# A minibinder on the surface of Cj0270

Our subject was a 91-residue minibinder directed at the probable tautomerase Cj0270. Nobody measured binding here; every structure and outcome was computed by a prediction model.

The target: MPLVNIKLAKPSLSKEQKAELIADITELLSTKYNKSKERVVVVLEDVENYDIGFGGESVEAIKAKASK

The starting design: GEEEEEDEEDTFYFVEIEFESSNGSELIFRALLNGDGRLFFVQIRVEIDEDDSPEEIRDIVIEIFALIVRRFLGDDFDDDEFEEEIKALLQ

Backbone model:
């Protein structure tokens, strides 16, 4: 059973964009990679910037440096 | 006129793929994008049947990532060129 779990740093997509993304991913797997649509699971998770780290820095800290 | 004003040319992509974090067919893709003062963090975890080749799984993740980035950057983003660049990096 294909499982696609996606974590996105806030600010995230709108509810409509998330619905479209789930549909697009499911269609991609079914039409191009021969997965059964009914077995595709997509989970979208929004994550706080301070809950994600990269290279030893939180995304919150990285964004603060990039903007200023 | 402002060809270099956009953060796109100063933007770096750091792409790391964690392959088979367990004994399942699993790919974890992480990307950090910094364009125009916005920072995207995306982690895509895909569990696929073990019959799929590593190249196929990699392609799936890249295409999913392009779909996501297009939602954040809008229709001005060149999906096909982006996908080709990421595929080259993952070879």
């Amino acid at each position: 059973m294909p499982l696609v779990n996606i974590k996105l740093a806030k600010p995230s997509l709108s509810k409509e964009q998330k619905a479209e993304l789930i549909a697009d991913i499911t269609e991609l797997l079914s039409t191009k990679y021969n997965k059964s649509k009914e077995r595709v699971v997509v989970v979208l998770e929004d994550v706080e910037n301070y809950d994600i780290g990269f290279g030893g820095e939180s995304v919150e800290a990285i964004k603060a440096k990039a903007s200023k | 006129g402002e060809e270099e004003e956009e953060d796109e040319e100063d933007t770096f992509y750091f792409v790391e793929i964690e392959f088979e974090s367990s004994n399942g067919s699993e790919l974890i893709f992480r990307a950090l994008l910094n364009g125009d003062g916005r920072l995207f963090f995306v982690q895509i975890r895909v569990e696929i049947d073990e019959d799929d080749s590593p190249e196929e799984i990699r392609d799936i993740v890249i295409e999913i990532f392009a779909l996501i980035v297009r939602r954040f950057l809008g229709d001005d983003f060149d999906d096909d060129e982006f996908e080709e660049e990421i595929k080259a990096l993952l070879q």

The starting design sat on the target in two ways. Its strand 3, from F41 to E47, paired backbone to backbone with the target strand running from L3 to A9. Alongside, its helix 2 laid I60, I64, L67 and I68 into a hydrophobic groove lined by target V4, I6, L21, I25 and L29, with salt bridges at the rim. Mutations always refer to the binder, and each mutant was built on the baseline, the best design up to that point.

## The groove and the paired strand

We began with D59E/I68L, both in helix 2. D59 had grazed target Y33, while I68 rested on target I6 and L21. Introducing the pair was predicted to leave binding intact, and the baseline stayed. E59 still only brushed Y33, and L68 moved over to target L8, apparently trading one hydrophobic contact for a comparable one.

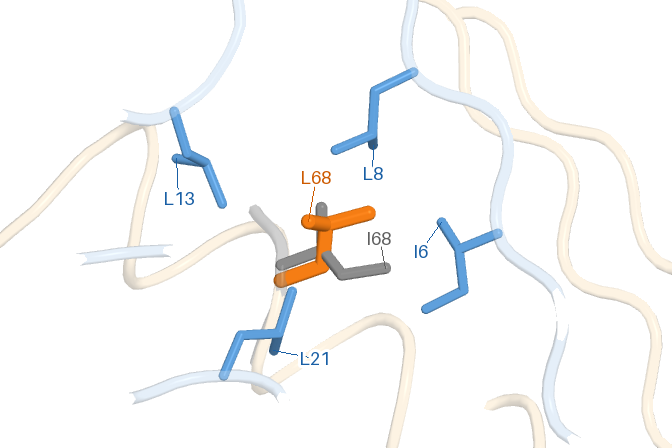
I68L beside target I6, L8, L13 and L21, with the old side chain in gray, the new one in orange and target residues in blue. In every panel, a dashed line is a polar contact in that particular model; the discussion ignores those that don't recur across predictions.

In Q43E/E56R, the strand residue Q43 had paired with target K7, and the helix residue E56 had leaned on target Y33. Predicted binding stayed put, as did the baseline. E43 added a salt bridge to K7, and R56 remained against Y33. Perhaps the bridge was worth little, or the two changes canceled.

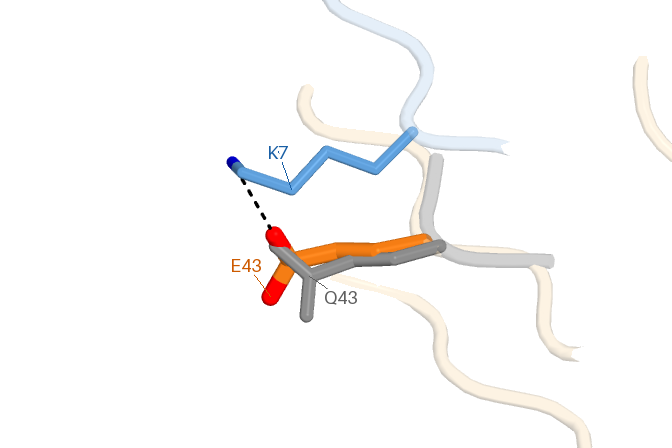
Q43E next to target K7.

Next came F41W/I60M. F41 had paired with target A9 and touched I52 and V59; I60 had covered target L29 and Y33. This variant was a stronger predicted binder and became the baseline. W41 kept the pairing and spread across target K7, A9, I52 and F54, while M60 held its predecessor's contacts and added a backbone hydrogen bond to Y33. A broader ring and a more flexible chain may each have fitted better, but their contributions could not be separated.

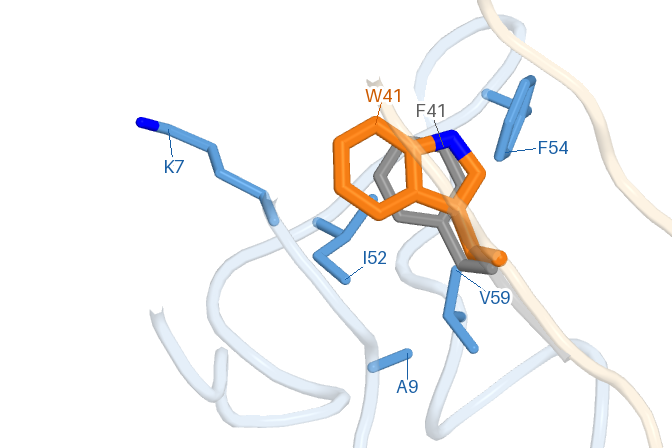
F41W among target K7, A9, I52, F54 and V59.

V42I/E56R changed the strand valine lying on target L8 and the glutamate that now just skimmed target Y33. The binder bearing it was predicted to stick worse than the baseline and was dropped. I42 still met L8. R56 hydrogen-bonded to the backbone of Y33 but brought a positive charge near target K35. Repulsion there, or crowding from the extra methyl group at 42, could have been responsible.

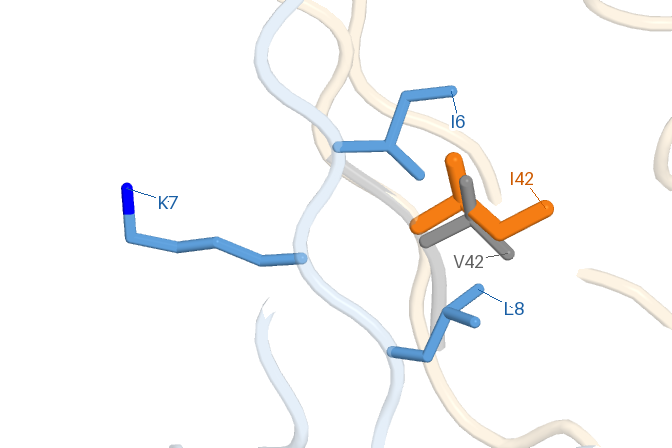
V42I beside target I6, K7 and L8.

## Helix 2 and the periphery

Then we had E63K/F72Y. Binder E63 had touched target L28, formed a salt bridge with K32 and hydrogen-bonded to Y33; F72 had lain on target L13. Were the binder to take on both, the model said, binding would improve, so this became the baseline. Y72 reached the backbone of target P11 with a hydrogen bond, and I68 picked up target L8. Binder K63 kept L28 but exchanged the salt bridge for a like charge near K32. That bridge was evidently dispensable, although the contacts did not fully explain the gain.

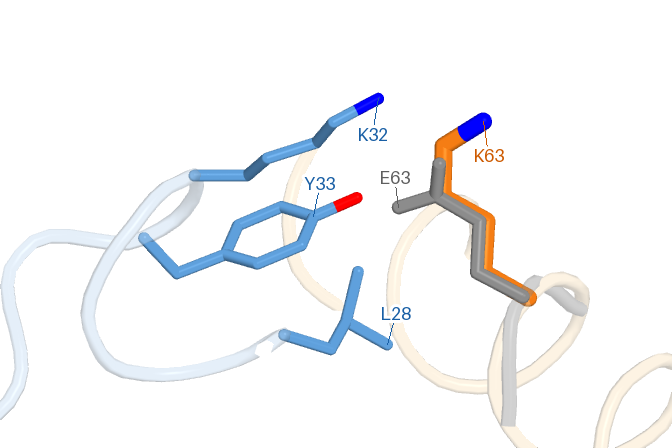
E63K with target L28, K32 and Y33.

E2N/S22L altered a residue in helix 1 and one in a loop, neither in steady contact with the target. Introducing it was expected to leave binding much as it was, and we kept the baseline. The new residues made no lasting contact either, which presumably explained the indifference.

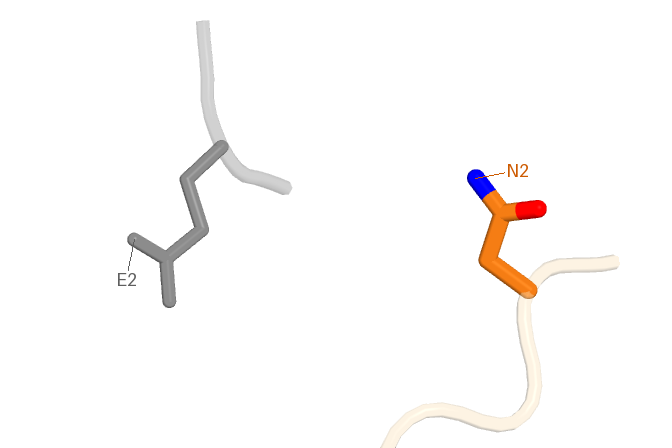
E2N, with the old binder laid onto the new pose and no target residue near enough to draw.

M60I/R71Y restored the original residue over target L29 and Y33 and replaced R71, which had touched target L13 and formed salt bridges with target E20 and D24. Predicted binding went down, and the baseline stood. I60 lacked the backbone hydrogen bond to Y33. Y71 lay against target L13, Q17, E20 and L21 and hydrogen-bonded to D24, but a neutral ring probably made a poor substitute for a cation beside that acidic pair. The reversion at 60 may also have cost something.

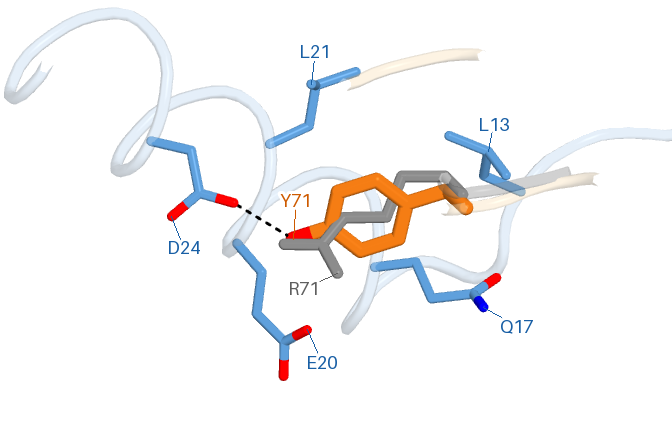
R71Y among target L13, Q17, E20, L21 and D24.

In E56S/L67I, the outgoing glutamate had rested on target Y33 and the leucine on target D24 and I25. As a variant of the baseline, it was an equally effective binder in the prediction and was not adopted. S56 scarcely reached Y33, and I67 settled against target L21, D24 and L28. This edge of the groove seemed to accept either branched hydrophobe.

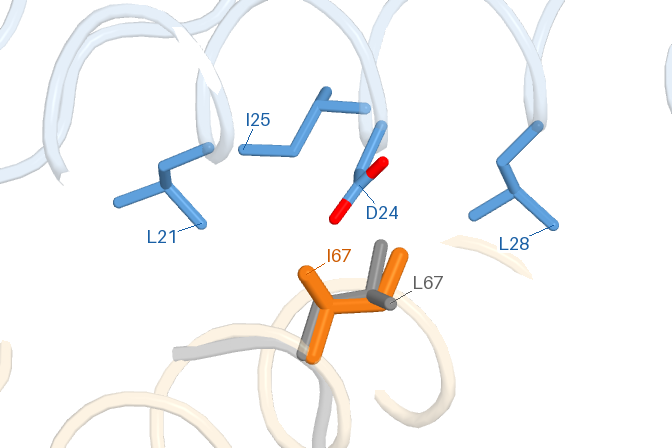
L67I beside target L21, D24, I25 and L28.

## Strand 3 and its surroundings

R45D/E56R reversed two charges, at the arginine whose backbone paired with target N5 and the glutamate against target Y33. The binder bearing it stuck less well in the model, so the baseline remained. D45 preserved the pairing, and R56 again bonded to the backbone of Y33. Elsewhere, some packing was gained, but L39 lost target I62 and I68 lost target L8. The local contacts offered no clear explanation.

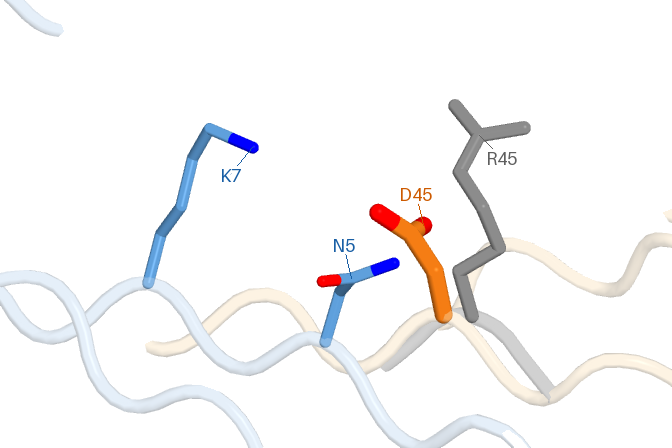
R45D near target N5 and K7.

Q43R/D49K/R71Y involved the partner of target K7, a loop aspartate bridged to target K35, and the arginine bridged to target E20 and D24. Were the binder to take on all three, the predicted result would be a large loss of binding, and we set it aside. R43 no longer paired with K7, K49 bonded to the backbone of target L3 instead of bridging to K35, and W41 slipped off target K7 and I52. Y71 made hydrogen bonds but no salt bridges. Most likely, the charges now suited the target poorly at several places at once.

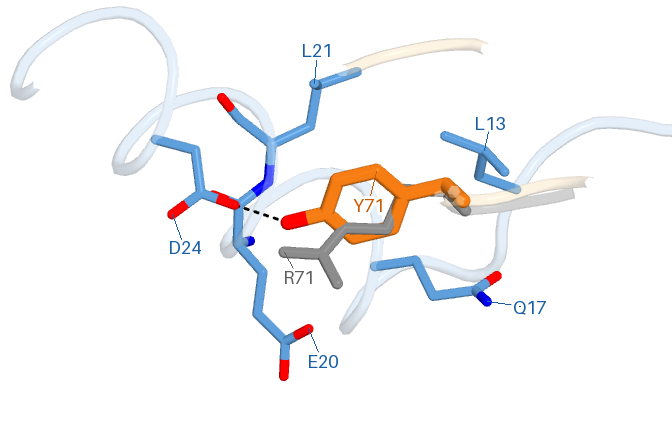
R71Y with target L13, Q17, E20, L21 and D24.

Q43R/Y72H revisited the glutamine opposite target K7, along with the tyrosine that touched target L13 and bonded to P11. Introducing it was predicted to lower binding, leaving the baseline unchanged. R43 kept the backbone pairing this time, while H72 retained L13 but lost P11. An arginine pressed against a lysine was a plausible liability, though the histidine could have contributed.

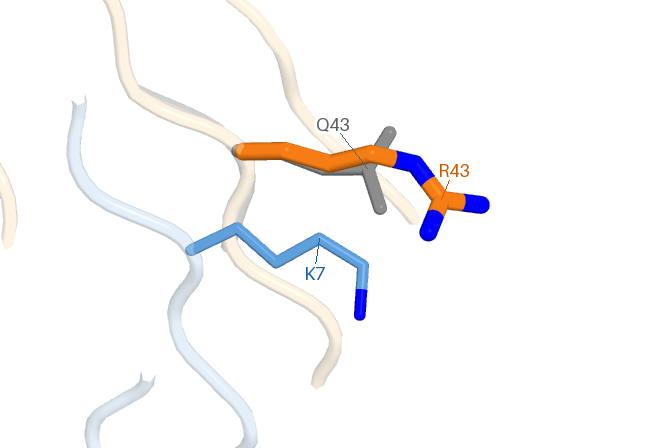
Q43R next to target K7.

L32M/V42I/I68L made three conservative swaps. L32, in strand 2, had touched target F54; V42 had touched target L8; and I68 had touched target I6, L8 and L21. Predicted binding fell, and none was kept. All those contacts survived, and M32 added target I62, but Y72 lost its bond to P11. Since I68L had been tolerated earlier and V42I had appeared in another weaker mutant, suspicion fell on position 42, without proof.

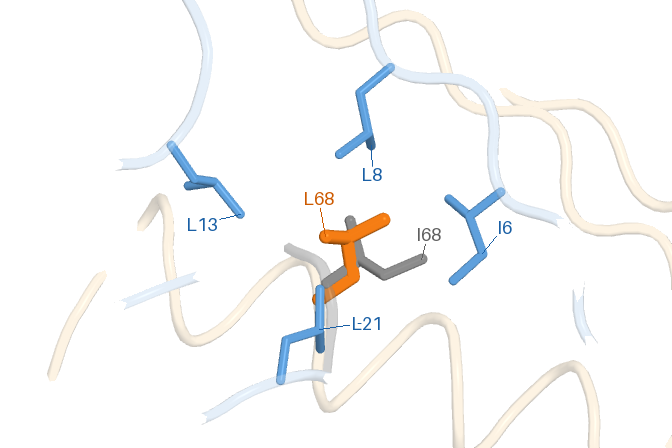
I68L among target I6, L8, L13 and L21.

V42E/E56V put a charge in place of the valine on target L8 and removed one beside target Y33. This variant was a far weaker predicted binder than the baseline and was discarded. V56 still touched Y33, but E42 left L8 and only grazed target K7. The pose shifted, I68 lost L8, and Y72 lost its bond to P11. The likeliest cause was a carboxylate at a hydrophobic site.

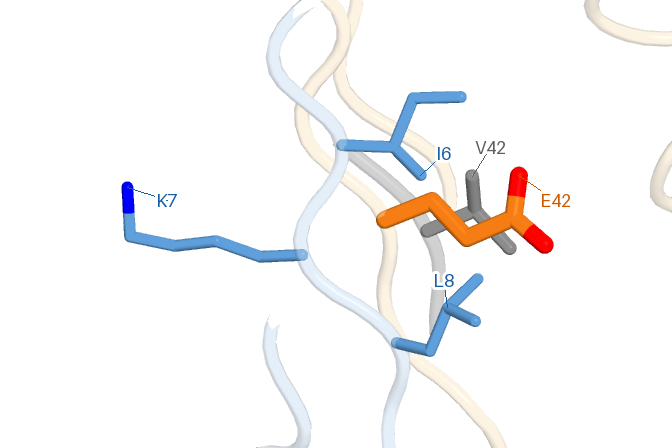
V42E beside target I6, K7 and L8.

## The rim and the strand edge

E56G/Y72N shortened the residue on target Y33 and the one spanning target P11 and L13. The binder bearing it was expected to stick about as well as the baseline, which we retained. G56 hardly met Y33, and N72 kept L13 without the bond to P11. Meanwhile, I64 gained target L29 and R71 gained target L21, perhaps in compensation. Neither a side chain at 56 nor the P11 bond appeared essential.

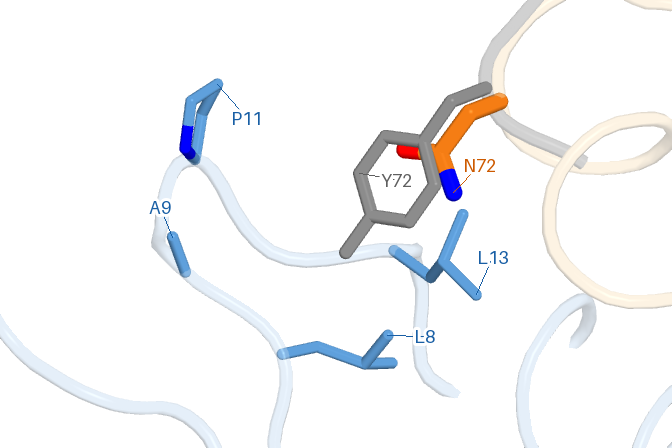
Y72N with target L8, A9, P11 and L13.

In L39V/I44L, the loop leucine had touched target I62 and K63, and the strand isoleucine had lain on target I6. Were the binder to adopt these, the model forecast a loss of binding, so the baseline held. V39 kept target K63 but no longer reached I62. L44 stayed on I6, yet V46 lost target V4 and I68 lost target L8. Shorter reach in the loop, or a side chain less inclined to form strands, may have loosened the fit.

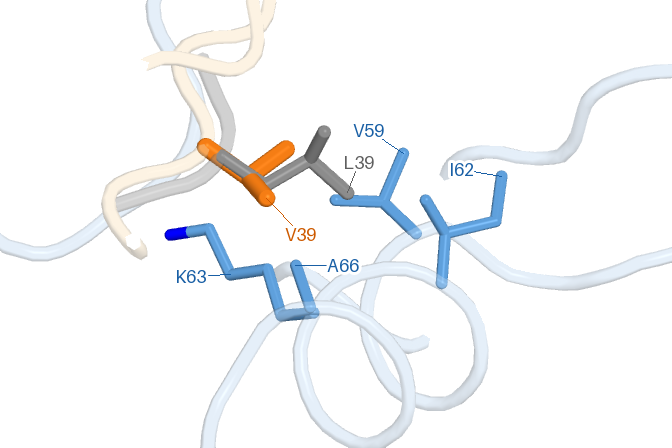
L39V near target V59, I62, K63 and A66.

R45F/E47I/R71K changed the strand residues paired with target N5 and L3, plus the arginine bridged to target E20 and D24. Introducing it was predicted to raise binding, and it became the baseline. K71 kept the salt bridges and also lay on target L21. F45 and I47, however, had no steady target contact: the pose had shifted, and strand 1 had taken over the pairing from strand 3. L39 left target I62 and K63, while F12 engaged target K63 and A66. The gain plausibly came from this rearrangement, though no single mutation could be credited.

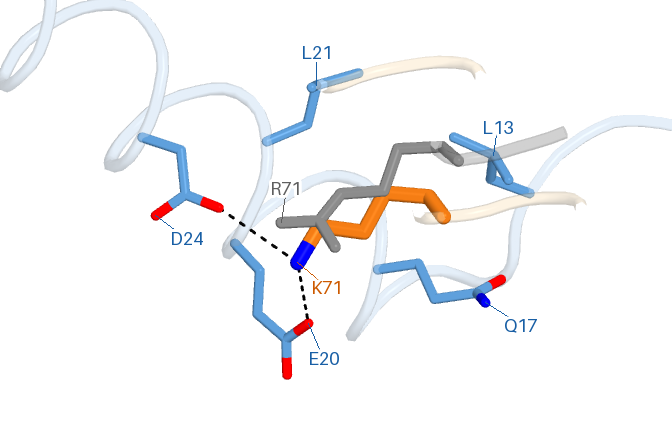
R71K among target L13, Q17, E20, L21 and D24.

## What the target wanted

That mutant was the best overall. It carried F41W, R45F, E47I, I60M, E63K, R71K and F72Y, and its confidently modeled complex was predicted to bind far better than the starting design.

The final sequence: GEEEEEDEEDTFYFVEIEFESSNGSELIFRALLNGDGRLFWVQIFVIIDEDDSPEEIRDMVIKIFALIVRKYLGDDFDDDEFEEEIKALLQ

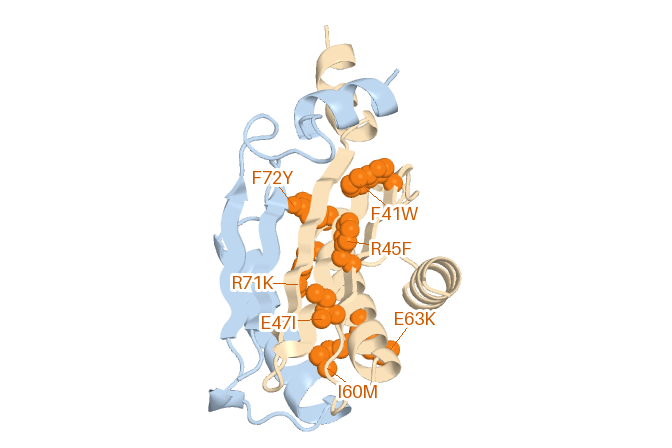
The whole final complex, with the target in pale blue, the binder in pale orange and side chains that differ from the start as orange spheres.

The predictions favored, first, a strand paired along the target's exposed edge. In the final pose, binder F14, E16, E18 and E20 paired with target A9, K7, N5 and L3. Between them, hydrophobic V15, I17 and F19 covered target L8, I6 and V4. Aromatic F14 and W41 met target F54, and F12 lay on the target helix around A66.

Second, they favored a helix filling the groove with aliphatic side chains at 60, 64, 67 and 68, and a positive charge at 71, either arginine or lysine, facing target E20 and D24. Position 72 stayed on target L13 with every side chain tried, position 56 tolerated small residues, and position 63 did not need its salt bridge.

The warnings came from combined mutations, and those for strand 3 from the earlier pose. With those limits, the predictions favored avoiding a charge or extra bulk against target L8, an arginine opposite target K7, and a neutral ring in place of the cation at 71.